# Review of a computed minibinder against an ArsR family regulator

The target is a DNA-binding transcriptional ArsR family regulator from Nonomuraea, and the binder is a minibinder.

Target sequence: MNTPANRPSTWTFLTHHARVLIAVARDPKARVRDLADRIGITQRGVQKILADLYQAGYLTPERVGRRNHYSLNLEGHFRYRTEAGLPVRLLIDIFVDRDTRSYRG

Starting binder sequence: SEEAAERARQEMFKAVFDPNLTKEDLERHYRRVKAAYRRAVRADGGNPESKDVRHYEFLEGSIEELIEDLENQ

Predicted structure:
Amino acid sequence: MNTPANRPSTWTFLTHHARVLIAVARDPKARVRDLADRIGITQRGVQKILADLYQAGYLTPERVGRRNHYSLNLEGHFRYRTEAGLPVRLLIDIFVDRDTRSYRG
Amino acid sequence: SEEAAERARQEMFKAVFDPNLTKEDLERHYRRVKAAYRRAVRADGGNPESKDVRHYEFLEGSIEELIEDLENQ
Repeated sequence: MNTPANRPSTWTFLTHHARVLIAVARDPKARVRDLADRIGITQRGVQKILADLYQAGYLTPERVGRRNHYSLNLEGHFRYRTEAGLPVRLLIDIFVDRDTRSYRG
Repeated sequence: SEEAAERARQEMFKAVFDPNLTKEDLERHYRRVKAAYRRAVRADGGNPESKDVRHYEFLEGSIEELIEDLENQ
């Protein structure tokens, strides 16, 4: 369910990959179901996005009990050639207060 | 060889994240992933930097969360 109750424009600036990355930065312990509800996509969709981000090197998972927690690898660069010289930290900096971010030791 | 290990990791990754899996398929893949994890730990002596150990640990956690969410719905 990616469409709000009011009919939106036909496009938005962010992909769901970006939305999941931002949400993990805000809460690295978020459950998949909570992410899915917040973003408005399926739990399977969130899991696939998390797997994509892990495989591309943007996330480092850690097993905690019966699920994964994540930390961000903020020095990874954007993937498309028009912004590839920039680290994804810049995306996180736009949307996430520095004091609320996942902290890397 | 590392090439063979990477092919096995990618094969399991594709199987686990197939969008058409039933709950029974997820449970079957969970058993496969657990077995792969145990083999990786035995082979690598518990090396935390092992690509296999990290990869199958991630898949195990991902599947467990999916199954738990299905059981609670």

Every structure here is a computed model, and every stated effect on binding comes from a computed interface score, not from an experiment.

## Trial 1: Q10E, L21V, E68K, N72I

Q10E fell in the binder's helix 1, L21V in a loop, and E68K and N72I in helix 3. Together they were computed to be strongly unfavorable, and the parent stayed as it was. In the parent, Q10 hydrogen-bonded to target Q55, the backbone of L21 hydrogen-bonded to target R44, and N72 lay only lightly against target R33. E68 had no lasting contact. The variant's placement was too uncertain to show which change mattered.

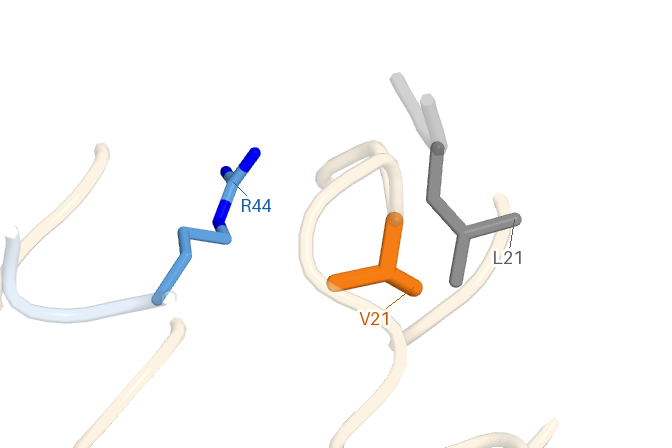
Close-up of L21V near target R44, with the old side chain in gray, the new one in orange and the target residue in blue. Throughout, dashed lines are the polar contacts of just the one model drawn; the text follows the consensus of the predictions, so the two can differ.

## Trial 2: F13Y, D18E, F58K, N72R

F13Y was in helix 1, D18E in a loop, and F58K and N72R in helix 3. Predicted affinity was far lower, so none of the four was kept. F58 had sat against target A51, Y54, P61 and Y70; K58 instead formed a salt bridge with target D37, in a different pose. Y13, E18 and R72 held no lasting contacts. A likely factor is that a charged lysine is a poor substitute for an aromatic ring among largely nonpolar neighbors.

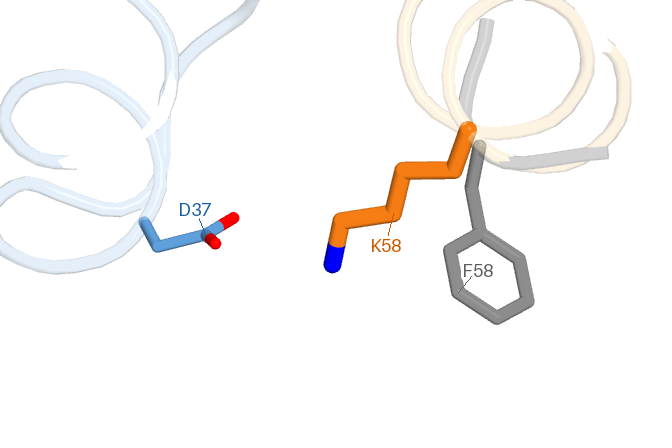
Close-up of F58K with target D37, the old binder laid onto the new pose.

## Trial 3: Q10K, L21S

This pair paired a helix 1 replacement, Q10K, with a loop replacement, L21S. It was computed to be unfavorable, by a plain margin, and the parent was retained. K10 lost the hydrogen bond to target Q55 and lay against target Y54 instead, while S21 kept its backbone hydrogen bond to target R44. Farther away, binder E60 lost its salt bridge with target R63, S62 its backbone hydrogen bond to target Q47, and E65 its hydrogen bond to the backbone of target V32. Those losses probably outweighed a new contact between binder F13 and target Y54.

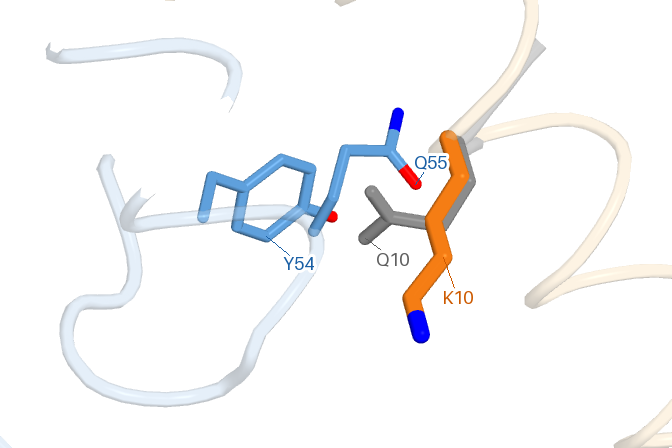
Close-up of Q10K with target Y54 and Q55, the old binder laid onto the new pose.

## Trial 4: R54K, E65L, L66R, N72S

All four replacements were in helix 3. The set was predicted to bind far more weakly, and the parent did not change. E65 had hydrogen-bonded to the backbone of target V32 and rested against V32 and R67; L66 had rested against target Q47. R54 and N72 made only slight contact, with target Y54 and R33. No trustworthy pose emerged, but E65L plausibly hurt by removing a negative charge from a neighborhood containing target R67.

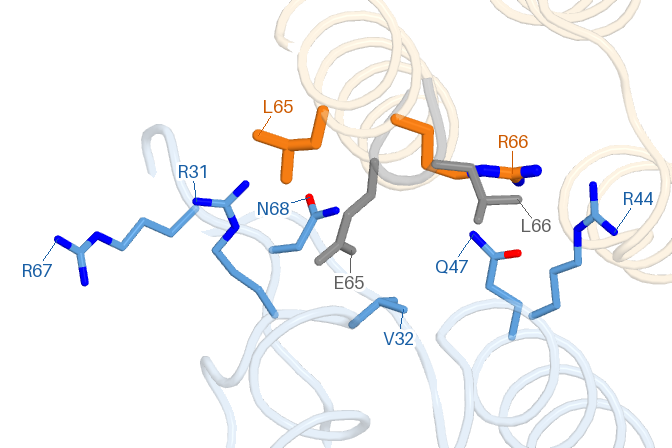
Close-up of E65L and L66R with target R31, V32, R44, Q47, R67 and N68.

## Trial 5: F13G, E57V, F58I, D69W

F13G was in helix 1; the other three were in helix 3. Predicted affinity was again far lower, and the parent stood. F13 had covered target A51 and Q55, F58 had covered A51, Y54, P61 and Y70, E57 had lain against target R63, and D69 had paired with target R33. The model gave no reliable placement for the variant. Losing two aromatic rings at once is a reasonable partial explanation, though the other edits cannot be excluded.

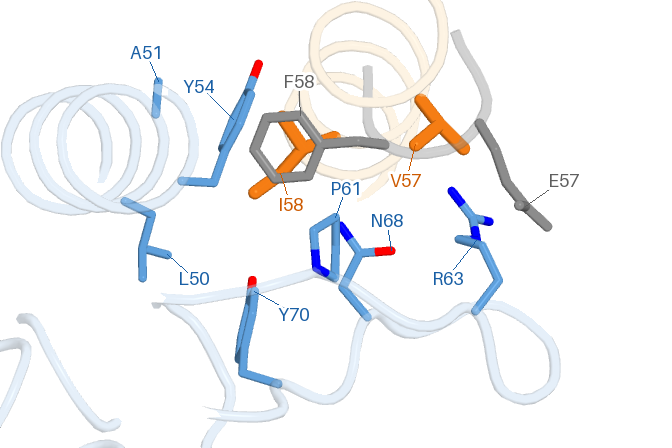
Close-up of F58I and E57V with target L50, A51, Y54, P61, R63, N68 and Y70.

## Trial 6: L26I, S62L, E65F, E68Q

L26I was in helix 2, and S62L, E65F and E68Q were in helix 3. The combination was computed to be strongly unfavorable and was set aside. S62 had hydrogen-bonded to target N68 and, through its backbone, to target Q47. E65 had reached the backbone of target V32. Leucine and phenylalanine side chains cannot make the hydrogen bonds that S62 and E65 made, which may have contributed. L26 had only grazed target R44, E68 had no steady partner, and the new pose was not dependable.

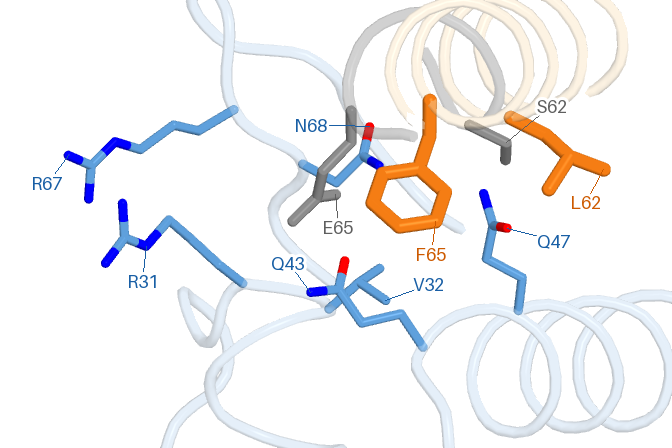
Close-up of E65F and S62L with target R31, V32, Q43, Q47, R67 and N68.

## Trial 7: D18N, R54Q, F58L, S62V

D18N was in a loop, and R54Q, F58L and S62V were in helix 3. Predicted affinity dropped by a large margin, leaving the parent in place. D18 and R54 had made only light contact, with target R44 and Y54. The busier positions were F58, set among target A51, Y54, P61 and Y70, and S62, bonded to Q47 and N68. F58L kept a nonpolar side chain but lost the aromatic ring, a possible cause that this mixed set, with no clear pose, cannot confirm.

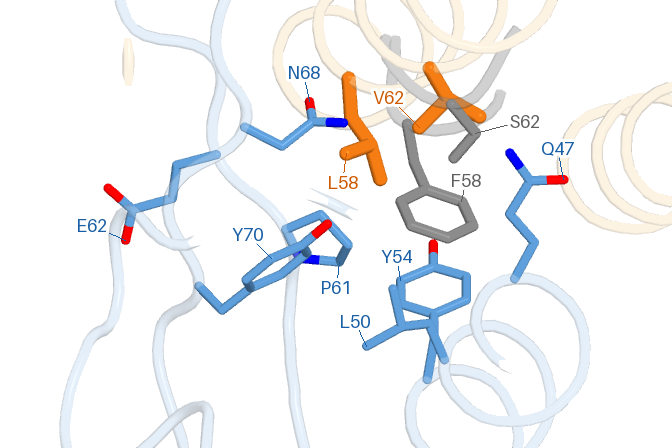
Close-up of F58L and S62V with target Q47, L50, Y54, P61, E62, N68 and Y70.

## Trial 8: H55F, E57A

Both replacements were in helix 3. The pair was computed to be strongly unfavorable, and the parent was kept. F55 touched target Y54 and Q55 only lightly, much as H55 had touched Y54. A57 kept just a slight contact with target R63, which E57 had lain against. Elsewhere, binder D69 lost its salt bridge with target R33. These changes seem modest beside so large a predicted drop, so the contacts explain it only in part.

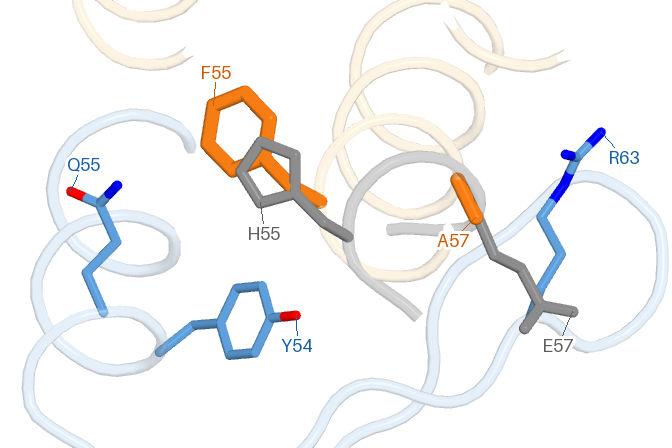
Close-up of E57A and H55F with target Y54, Q55 and R63.

## Trial 9: F17Q, L26F

F17Q was in helix 1 and L26F in helix 2. Predicted affinity was far lower, and neither replacement went forward. F17 had lain against target Q47, K48 and A51, whereas L26 had scarcely met target R44. The variant had no convincing pose. Replacing an aromatic ring with a polar amide probably weakened the contact with A51, but L26F was not tested separately.

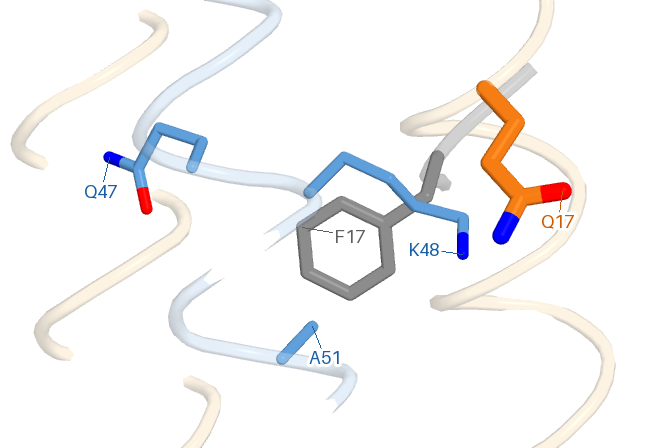
Close-up of F17Q with target Q47, K48 and A51, the variant laid onto the earlier design's pose.

## Trial 10: N20D, S62A, I63A

N20D was in a loop, and S62A and I63A were in helix 3. The set was computed to be favorable, and all three replacements entered the parent. The pose shifted. A62 gave up the hydrogen bonds of S62 and only brushed target N68, D20 came lightly against target R44, and A63, like I63, had no steady contact. Binder E6 gained a hydrogen bond to target Y54, and Q10 exchanged its bond to Q55 for one to the backbone of Y54. F13 lost contact with Q55, and F17 with A51. The new contacts at Y54 may account for the gain, but no single replacement can be credited.

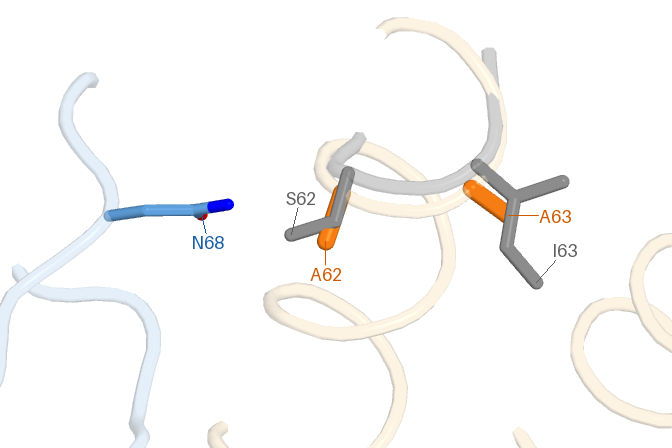
Close-up of S62A and I63A near target N68, the old binder laid onto the new pose.

## Trial 11: D18Q, L21A, H55T, L66E

D18Q and L21A were in a loop, and H55T and L66E in helix 3. Together they were predicted to weaken binding greatly, so the parent from trial 10 remained. In that parent, L66 rested against target V32 and Q47, and H55 lay against target Y54 while hydrogen-bonding to the backbone of P61. D18 and L21 made faint contact with target Q47 and R44. Placing a charged glutamate beside V32 was probably unhelpful, although the uncertain pose leaves the cause open.

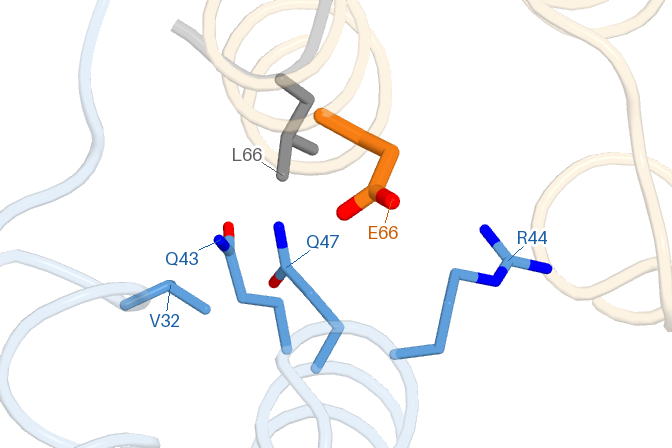
Close-up of L66E with target V32, Q43, R44 and Q47.

## Trial 12: K14E, L21N, R54E, F58I

K14E was in helix 1, L21N in a loop, and R54E and F58I in helix 3. The result was computed to be strongly unfavorable, and the parent was unchanged. R54 had formed a salt bridge with target E62 and a backbone-to-backbone hydrogen bond with R63; F58 had lain among target P61, E62, R63, N68 and Y70. K14 and L21 had only slight contacts. R54E set a negative charge near the negative E62, a likely source of repulsion, although the variant's own pose was unclear.

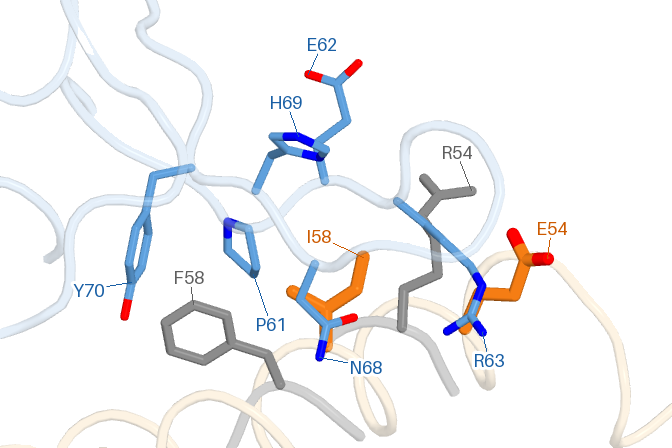
Close-up of F58I and R54E with target P61, E62, R63, N68, H69 and Y70.

## Trial 13: L21A, R32E, Y56F

L21A was in a loop, R32E in helix 2 and Y56F in helix 3. Predicted affinity was much lower, and nothing was carried forward. L21 had touched target R44 lightly, and neither R32 nor Y56 had a steady target contact. The parent's contacts therefore do not explain the size of the drop, and the variant's placement was too doubtful to help.

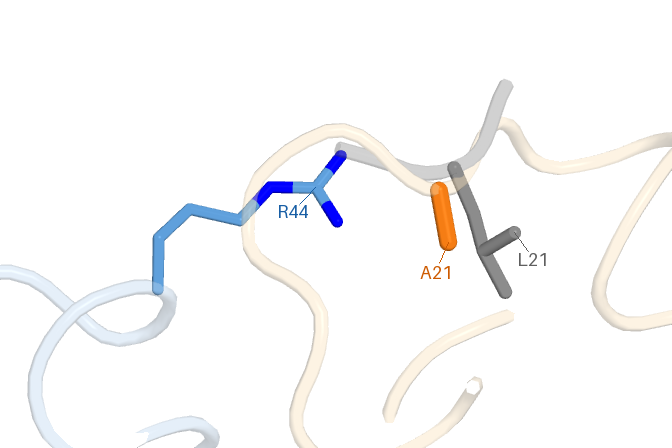
Close-up of L21A near target R44, the variant laid onto the earlier design's pose.

## Trial 14: F13M, F17L, P19H, L66F

F13M and F17L were in helix 1, P19H in a loop and L66F in helix 3. The group was computed to be strongly unfavorable, and the parent held. F13 had covered target L50, A51, Y54 and P61. F17 had met V32, Q47 and L50, with a backbone hydrogen bond to Q47. P19 had lain against target R44 and bonded to it through its backbone, and L66 had rested against V32 and Q47. With so many contact positions altered and no firm pose, loss of the two helix 1 rings is only one plausible cause.

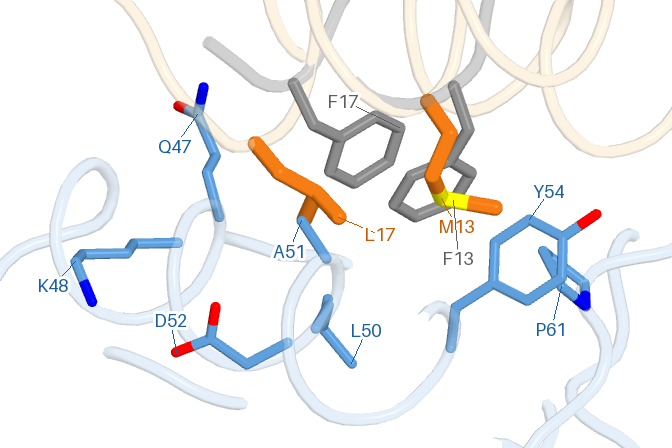
Close-up of F17L and F13M with target Q47, K48, L50, A51, D52, Y54 and P61, the variant laid onto the earlier design's pose.

## Trial 15: A8E, H55F

A8E was in helix 1 and H55F in helix 3. Predicted affinity was higher, and both replacements joined the parent. F55 lay against target Y54 and P61, giving up the hydrogen bond H55 had made to the backbone of P61. An aromatic ring suits those neighbors, which may have helped; the pose differed from that of trial 8, where H55F came with E57A. E8 had no steady contact. Binder D18 gained a backbone hydrogen bond to target Q47, while E6 and Q10 lost hydrogen bonds at Y54 and F17 lost contact with V32.

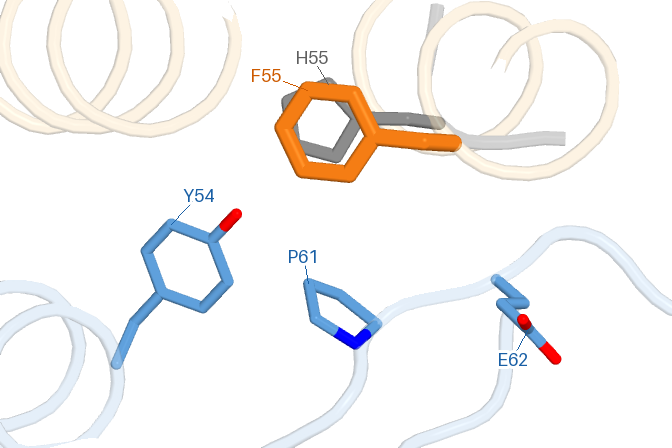
Close-up of H55F with target Y54, P61 and E62.

## Trial 16: E6S, F13I, A62M

E6S and F13I were in helix 1 and A62M in helix 3. They were computed to be strongly unfavorable, and the parent from trial 15 was retained. I13 only skimmed target Q55, where F13 had covered A51, Y54 and P61. M62 gained contact with target Q47 and L50 and a backbone hydrogen bond to Q47, but the pose shifted, and F17 lost its own backbone bond to Q47 and its contact with L50. The new contacts at M62 probably failed to make up for what both phenylalanines lost.

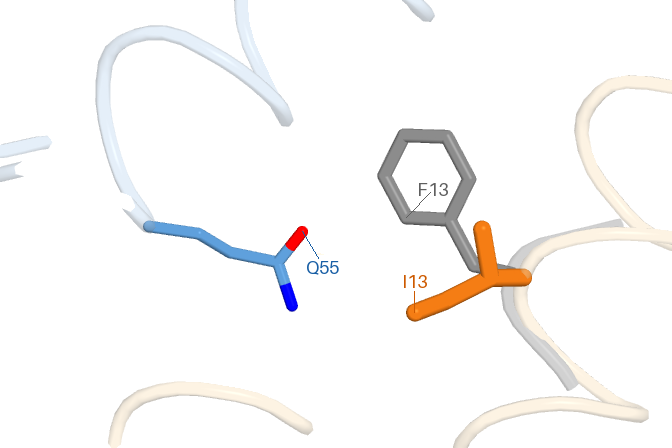
Close-up of F13I near target Q55, the old binder laid onto the new pose.

## Trial 17: Y56F, E57A, E60M, E64K

All four replacements were in helix 3. The set was computed to be favorable and was carried forward whole. A57 still lay against target R63, as E57 had, while positions 56, 60 and 64 had no steady target contact before or after. The contacts do not explain the predicted gain, and it cannot be assigned to any one replacement.

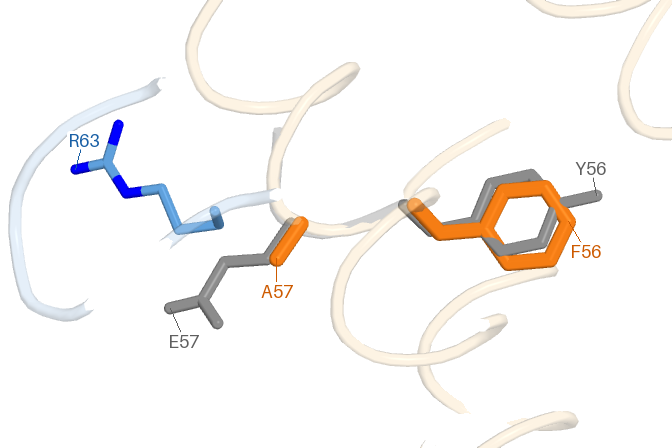
Close-up of E57A and Y56F near target R63.

## Trial 18: F17T, F58R, L66T

F17T was in helix 1, and F58R and L66T were in helix 3. Predicted affinity was far lower, so the parent from trial 17 stayed. The binder took a different pose: T17 hydrogen-bonded to target Q47 and met V64, R58 lay against Y54, and T66 bonded to the backbone of V64. The parent's wider contacts from F58, with P61, E62, R63, N68 and Y70, were gone. The new polar contacts probably did not replace the nonpolar surface removed at three positions.

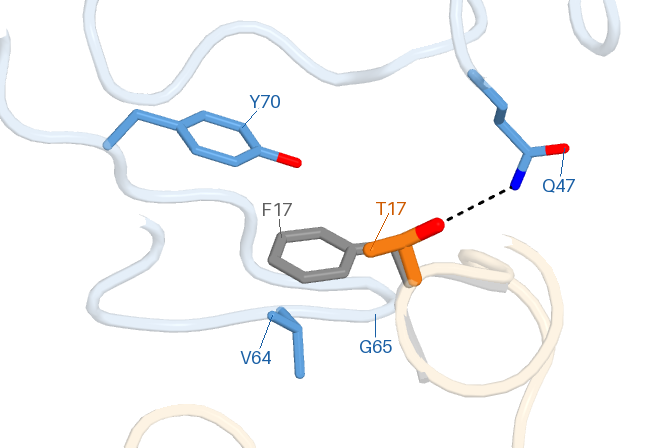
Close-up of F17T with target Q47, V64, G65 and Y70, the old binder laid onto the new pose.

## Trial 19: F13Y, G61A, A62V, E68M

F13Y was in helix 1, and G61A, A62V and E68M were in helix 3. The combination was computed to be strongly unfavorable, and the parent remained. F13 had covered target L50, A51, Y54 and P61, G61 and A62 had made light contact around N68, and E68 had formed a salt bridge with target R31. Methionine cannot keep that salt bridge, a likely contributor, but the uncertain pose does not separate it from the other changes.

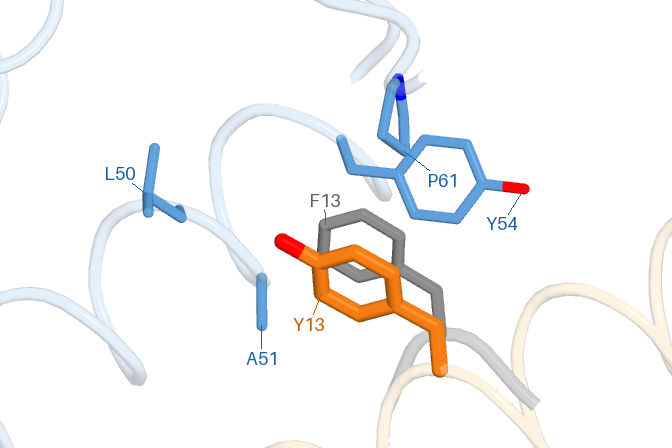
Close-up of F13Y with target L50, A51, Y54 and P61.

## The final design

The best design was the parent from trial 17, carrying N20D, S62A, I63A, A8E, H55F, Y56F, E57A, E60M and E64K. Its predicted affinity was far higher than the starting design's, and its modelled interface was confident.

Final binder sequence: SEEAAERERQEMFKAVFDPDLTKEDLERHYRRVKAAYRRAVRADGGNPESKDVRFFAFLMGAAKELIEDLENQ

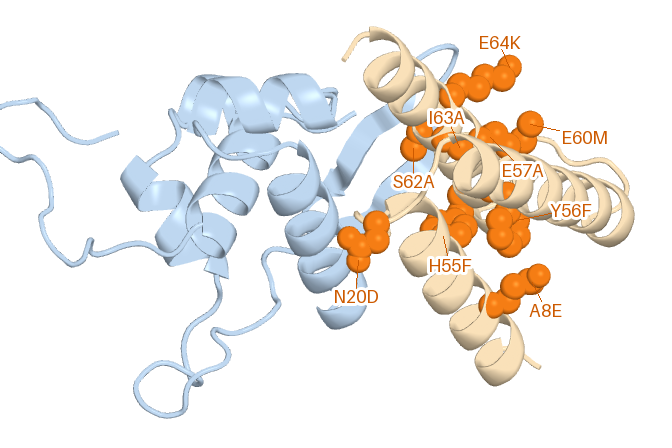
The whole final complex, with the target in pale blue, the binder in pale orange and the side chains that differ from the start as orange spheres.

## What this target wants from a binder

The predictions favored an aromatic face built from binder F13, F17, F55 and F58. In the final model it covered target L50, A51, Y54 and P61 and reached Q47 and the strand residues around N68 and Y70. Every replacement tried at F13, F17 or F58 coincided with a large predicted loss, even F13Y, though always alongside other edits. L66, against V32 and Q47, also looked best left as leucine: charged, polar and larger aromatic replacements all appeared in losing sets.

Around that face, charge should complement the target. Acidic binder residues D20, E65, E68 and D69 paired with target R44, R31, R31 and R33, while basic R54 paired with E62. The predictions advise against removing or reversing these charges, although no trial isolated one. The loop's backbone bonds to Q47 and R44, from D18 and P19, also seem worth preserving.

Position 62 favored a small side chain: alanine was in a winning set, while leucine, valine and methionine were in losing ones. Finally, context mattered. H55F and E57A fared badly together in the starting pose, yet each later belonged to a favorable set, so a replacement that failed in one pose may merit another test after the pose has changed.